# Minibinder design against a Rhodobacterales phospholipase A2

The surface covered by the binder on this Rhodobacterales phospholipase A2 was largely nonpolar, formed by two helical segments and the loops near the C-terminus. The binder was a 66-residue miniprotein with three helices. All structures here were predicted, and every binding outcome was computed from them rather than measured.

Target sequence: MPRLALLAALVLAGPAVAQDGLGHALEIGSHVRLMSVMAENEPSPFVTDGCSGGLSVGWSFAAEAFPGFADLHGNRPPWEECCITHDRAYHDPDALDAEASFTARRAADVTLRACVVASAQERSEELQAAYGLTPEGVVQVYKGIADTMFNAVRLGGGPCTLLPWRWGYGYPLCPLVE

Starting binder: QDDDEDFEFSDEILDALAPKDPEDFAYYEAKIEFFEDLLEKGDGLSPEQKRNLRKLISLLRQAMAR

Structure prediction before any mutation:
């Protein structure tokens, strides 16, 4: 099975919507514990590594879909601002309780996906010429990039996971369970 | 030698997290695979971060065994 077909199948089969029921059950306790930590602490100063961490999978997908993509974009993703906005939301969650926190994380992730797809417009003509794509073809590749990044943050970006790009990373670590 | 920790969780937590249908199992399997890949590549993770990821993986596996 070709790697691109496998990656596309995983992205298309990714259960972004199906995560709400069991994903909520698994995650909500961590949001309760995060809210407790936030009530007792001030966030660190905002820092961002742009599209690093879980978001770096977007570069990996783009490199496979568009050979030479990094060279064409000067080694900075067109969606870098999308990543910074997402990091800002993750750094200091804007939520008053655990349910609001769970909803806010999902909203930030949905916003990231939409932002990445929208960034296709900036360089569409260059990509069409370089890769022989239609405007729709460019959008479809960017949807693949966006879905890959979205799936990574849905799976790994929850609170209290200890990952440096976790929801609430501006605050001290909270217990994942217990 | 690397995976010698036994994590225990209450029956109440495991029952609440137990998968109920094939999509739930697939979701947990995807999370396990994602975190196992992070552990394998390991770059930049502290020992505490690795232990926490192993604890999450154990929770998911035990919940799946319910």
């Amino acid at each position: 099975m070709p790697r691109l077909a496998l990656l596309a199948a995983l992205v298309l089969a990714g259960p972004a919507v199906a995560q709400d029921g069991l994903g909520h059950a698994l995650e909500i306790g961590s949001h309760v514990r995060l809210m407790s930590v936030m009530a007792e602490n001030e966030p660190s100063p905002f820092v961002t590594d742009g599209c690093s961490g879980g978001l770096s999978v977007g570069w990996s997908f783009a490199a496979e879909a568009f050979p030479g993509f990094a060279d064409l974009h000067g080694n900075r993703p067109p969606w870098e601002e999308c990543c910074i906005t997402h990091d800002r939301a993750y750094h200091d969650p804007d939520a008053l309780d655990a349910e609001a926190s769970f909803t806010a994380r999902r909203a930030a992730d949905v916003t990231l996906r939409a932002c990445v797809v929208a960034s296709a417009q900036e360089r569409s003509e260059e990509l069409q010429a370089a890769y022989g794509l239609t405007p729709e073809g460019v959008v479809q590749v960017y949807k693949g990039i966006a879905d890959t990044m979205f799936n990574a943050v849905r799976l790994g970006g929850g609170p209290c996971t200890l990952l440096p790009w976790r929801w609430g990373y501006g605050y001290p670590l909270c217990p994942l369970v217990e | 030698q690397d995976d010698d920790e036994d994590f225990e969780f209450s029956d109440e937590i495991l029952d609440a997290l137990a998968p109920k249908d094939p999509e739930d199992f697939a979701y947990y399997e995807a999370k396990i695979e994602f975190f196992e890949d992070l552990l394998e590549k390991g770059d930049g993770l502290s020992p505490e971060q690795k232990r926490n990821l192993r604890k999450l993986i154990s929770l998911l596996r035990q919940a799946m065994a319910r």

On the target, the helical part of the site included Leu22, Leu26 and Leu155, while the loops supplied Thr161 to Leu163, Trp165 and the tail from Leu173 to Glu178. Each design was made from, and compared with, the best one so far, called the template.

## 1. Glu33Arg/Asn52Glu

Glu33Arg/Asn52Glu was predicted to boost binding over the starting binder, which could not be placed reliably on the target. Glu52, on binder helix 3, now lay against the target's Leu162, whereas Arg33, on helix 2, found no lasting partner. Because the mutations came together, neither could be credited alone. This design became the template.

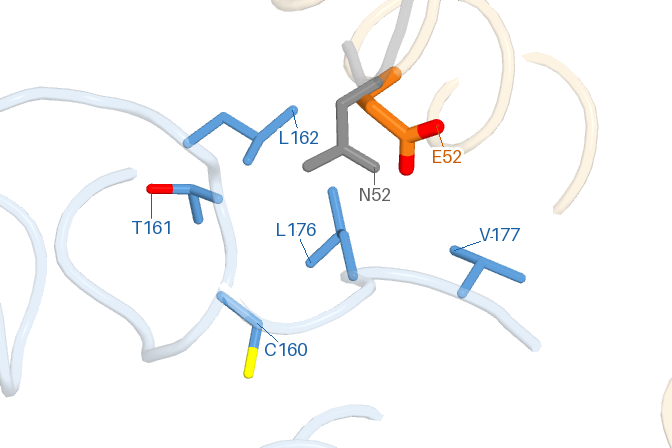
Asn52Glu beside target Thr161, Leu162, Leu176 and Val177, with the old side chain gray, the new one orange and target residues blue. Only one of the repeated predictions is pictured each time, with dashes for its possible hydrogen bonds; the text follows the consensus of the predictions, so the two can differ.

## 2. Ile13Glu

With Ile13Glu, the modelled interaction got stronger. Neither side chain at this helix 1 position touched the target consistently, but binder Leu38 gained contact with target Leu163, and binder Leu56 with target Val177. The benefit was therefore probably indirect, perhaps a change in how the helices sat. Glu13 was carried forward.

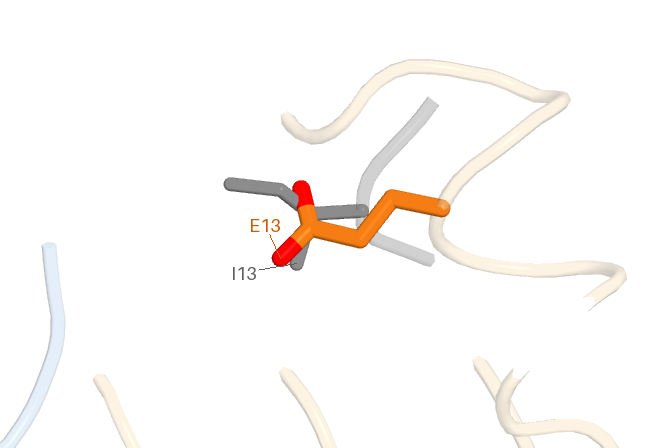
Ile13Glu, with no target residue near enough to be drawn.

## 3. Tyr28Phe

Tyr28Phe ranked lower in the prediction. Both rings rested against target Leu22 from binder helix 2, so removing the hydroxyl left the local contact intact. Farther away, binder Leu56 lost touch with target Val177, which may have contributed. The template kept Tyr28.

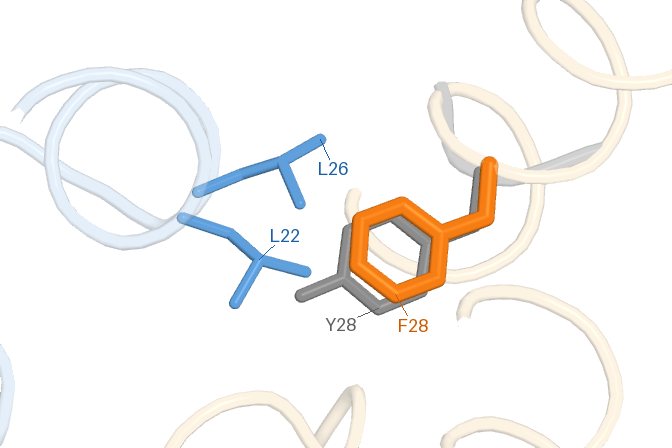
Tyr28Phe next to target Leu22 and Leu26.

## 4. Glu52Val

The Glu52Val design was predicted to bind more weakly. In the template, binder Glu52 hydrogen-bonded to the backbone of target Leu176. Valine made nonpolar contacts with target Thr161, Leu162 and Leu176, but its side chain could not form that bond, and binder Leu56 also came away from target Val177. The added packing apparently failed to replace a polar link to the tail, and Glu52 stayed.

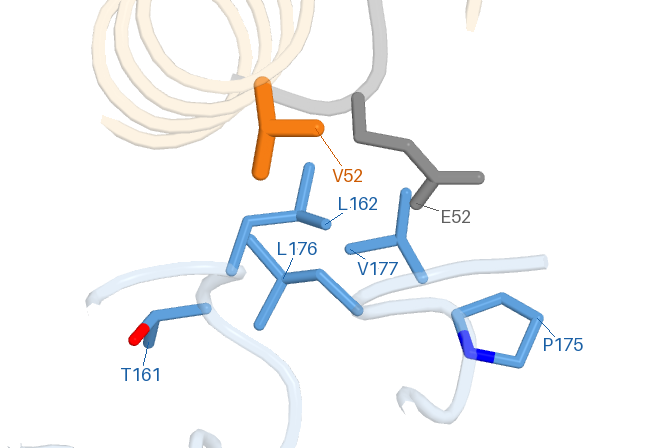
Glu52Val among target Thr161, Leu162, Pro175, Leu176 and Val177.

## 5. Leu60Phe

Leu60Phe left predicted binding about the same. Like leucine, the ring on helix 3 met target Leu26. Binder Tyr27 exchanged target Leu155 for Leu22 and Leu26, and binder Tyr28 also reached Leu26, but binder Leu56 lost target Val177. These shifts may have cancelled out, and the mutation was not adopted.

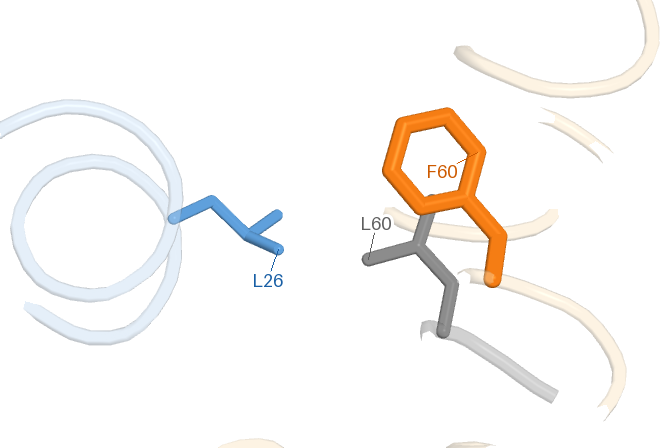
Leu60Phe beside target Leu26.

## 6. Leu56Phe

Leu56Phe came out ahead in the prediction. From binder helix 3, leucine had touched Leu176 and Val177 on the target's tail. Phenylalanine kept these and extended to target Leu26, so the larger ring plausibly helped by bridging the tail and a neighboring helix. Although binder Tyr27 lost contact with target Leu155, this became the new template.

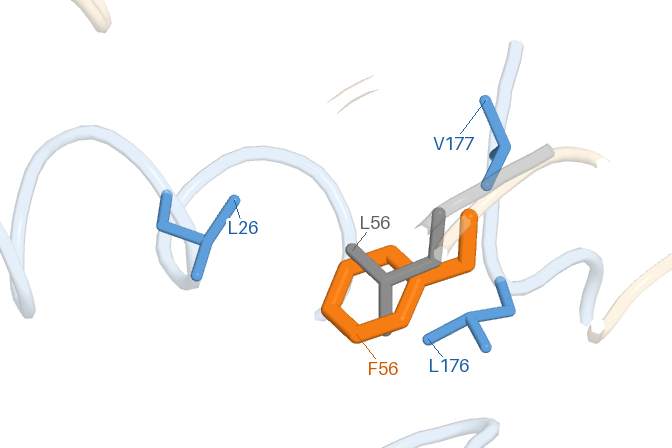
Leu56Phe with target Leu26, Leu176 and Val177.

## 7. Pro19Val/Phe35Leu

The modelled interaction got much weaker with Pro19Val/Phe35Leu. Pro19, in a binder loop, had only grazed target Leu22, while Phe35 on helix 2 had leaned on target Thr161. Neither replacement held a contact. Binder Tyr27 picked up target Leu26, but binder Phe9 lost target Val177. A shorter reach at position 35 or a looser loop without proline could each have been responsible. Both mutations were discarded.

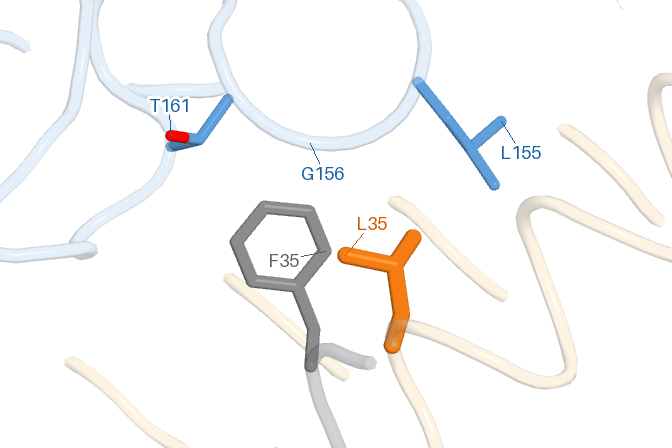
Phe35Leu near target Leu155, Gly156 and Thr161.

## 8. Tyr28Phe

On the template containing Phe56, Tyr28Phe ranked about level in the prediction. The ring still sat against target Leu22, and binder Glu52 added a contact with target Pro175. The earlier penalty did not recur, suggesting that the effect of this mutation depended on the rest of the binder. The template was unchanged.

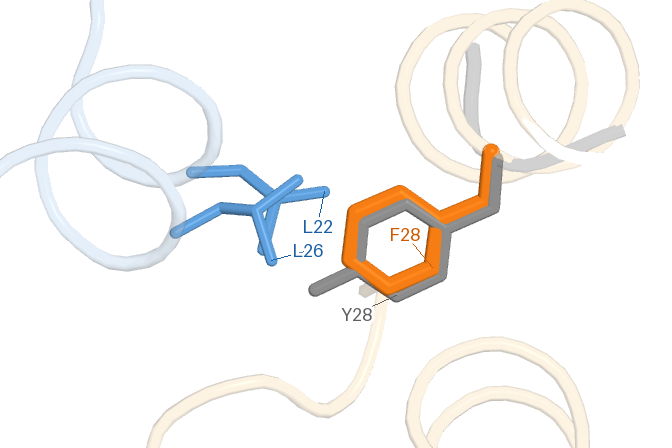
Tyr28Phe alongside target Leu22 and Leu26.

## 9. Glu52Asn

Restoring the original residue through Glu52Asn made little difference to predicted binding. Asparagine gave up glutamate's packing against target Leu162 and Leu176 but preserved the hydrogen bonds to the backbone of Leu176 and Val177. Elsewhere, binder Gln49 gained target Leu173 and binder Phe9 lost target Val177. Together with the valine result, this suggested that hydrogen bonding mattered more here than charge. Glu52 remained in the template.

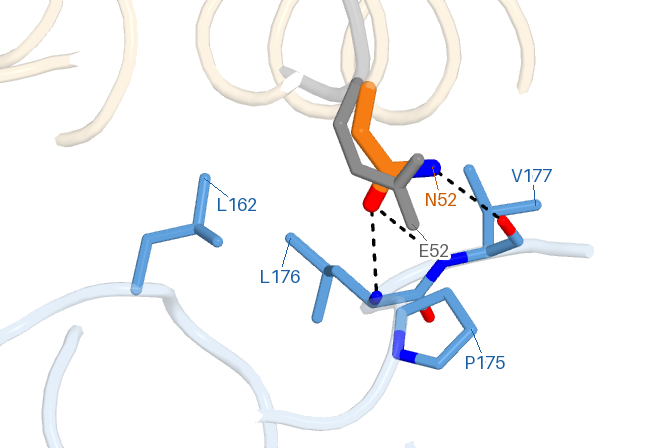
Glu52Asn near target Leu162, Pro175, Leu176 and Val177.

## 10. Glu23Ala

Glu23Ala neither raised nor lowered predicted binding appreciably. Glu23, on binder helix 2, had only brushed target Val17 and Gln19, and alanine still skimmed Gln19. The position seemed too peripheral for its charge or length to matter much, and the mutation was set aside.

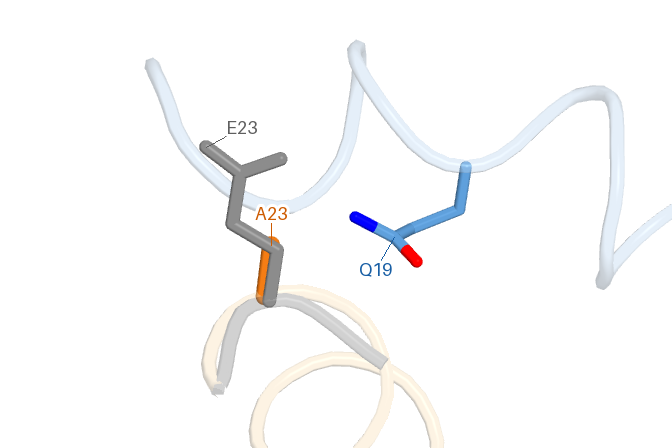
Glu23Ala beside target Gln19.

## 11. Tyr28Phe/Leu60Ile

The Tyr28Phe/Leu60Ile design was predicted to bind more tightly. Binder Phe28 now touched target Leu26 as well as Leu22, and Ile60 maintained leucine's contact with Leu26. Binder Tyr27 gained target Leu22 and binder Glu52 gained target Pro175, while binder Phe9 lost target Val177.

Tyr28Phe alone had been neutral on this template, so the gain seemed to require Ile60, either by itself or with Phe28. Its different branching may have allowed a closer fit around target Leu26. Both mutations entered the template.

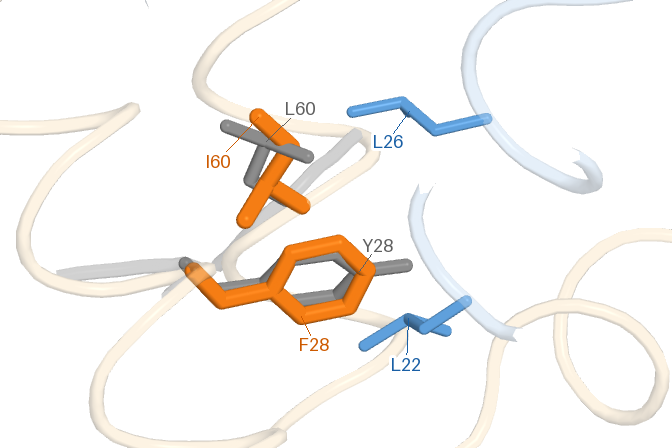
Tyr28Phe/Leu60Ile with target Leu22 and Leu26.

## 12. Glu52Ile/Phe56Val

Glu52Ile/Phe56Val fell far behind in the prediction, and the binder no longer had a dependable placement. The mutations removed both Glu52's hydrogen bonds to the target's tail and the Phe56 ring that spanned target Leu26, Leu176 and Val177. Helix 3 probably lost its hold, though the cost could not be divided between the positions. The template stood.

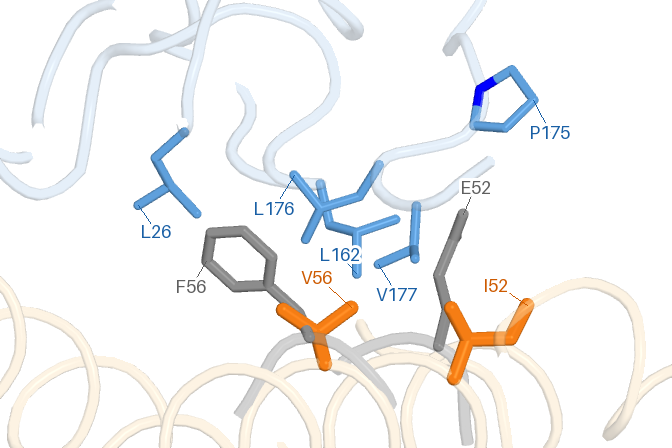
Glu52Ile/Phe56Val laid onto the earlier design's pose, with target Leu26, Leu162, Pro175, Leu176 and Val177.

## 13. Lys31Trp

Lys31Trp was predicted to diminish binding sharply. Lys31, on binder helix 2, had laid its carbon chain against target Leu26 and Leu155 and hydrogen-bonded to the Leu155 backbone. Tryptophan touched the same leucines without making that bond, and binder Glu52 stopped packing against target Pro175 and Leu176. The missing bond, the added bulk or both likely disturbed the fit, so Lys31 was retained.

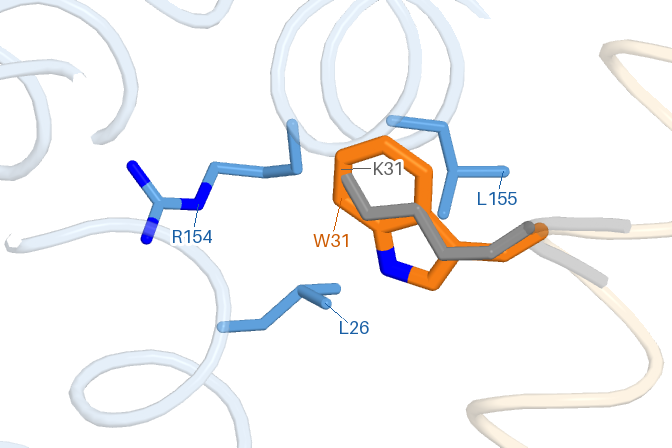
Lys31Trp among target Leu26, Arg154 and Leu155.

## 14. Phe28His

Phe28His was about even with the template in the prediction. The smaller, more polar ring kept target Leu22 but no longer reached Leu26. That Leu26 contact thus appeared dispensable, and the ring common to every residue tried here may have been sufficient. Phe28 stayed.

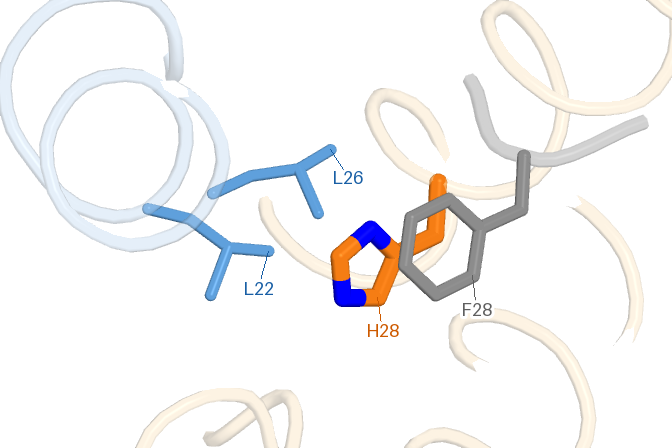
Phe28His next to target Leu22 and Leu26.

## 15. Phe35Ile

With Phe35Ile, the binder was predicted to bind far more weakly. Isoleucine did not maintain the ring's contact with target Thr161. Binder Phe34 also lost target Leu163, and binder Glu52 lost its packing against target Leu176. This single mutation suggested that Phe35 helped seat the wider interface, consistent with the earlier loss in the design containing Leu35. It was not kept.

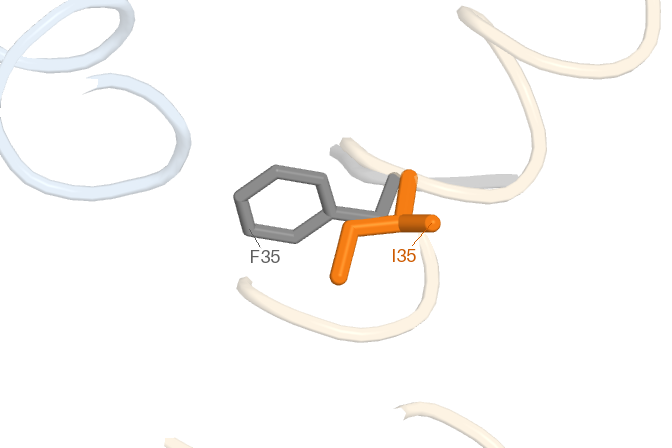
Phe35Ile, with the old binder laid onto the new pose and no target residue close enough to be drawn.

## Final design and what the target favors

Design 11 was the best overall, ranking far above the start with a confidently predicted interface. It carried Ile13Glu/Tyr28Phe/Glu33Arg/Asn52Glu/Leu56Phe/Leu60Ile.

Final binder: QDDDEDFEFSDEELDALAPKDPEDFAYFEAKIRFFEDLLEKGDGLSPEQKRELRKFISLIRQAMAR

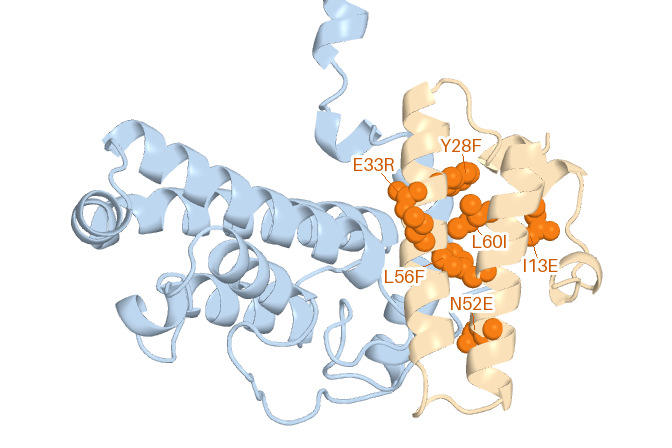
The final complex, with the target pale blue, the binder pale orange and side chains that differ from the start as orange spheres.

The predictions favored broad nonpolar coverage, secured by hydrogen bonds to the target's backbone. On binder helix 2, they favored a slender hydrogen-bond donor such as lysine at 31, facing target Leu155, and phenylalanine at 35, against Thr161. Binder Phe34 and Leu38 covered the area around target Leu163 but were never varied. Position 28 accepted different rings, and position 23 tolerated alanine.

On helix 3, they favored glutamate or asparagine at 52 to bond with the target's tail, a large ring at 56 to bridge that tail and Leu26, and isoleucine at 60 when paired with Phe28. Glutamate was also preferred to isoleucine at 13, despite ending up near the like charge of target Glu178.

The changes to avoid, according to the predictions, were aliphatic replacements for Phe35, shrinking Phe56 while making position 52 nonpolar, and trading the backbone hydrogen bonds at 31 or 52 for purely hydrophobic contact.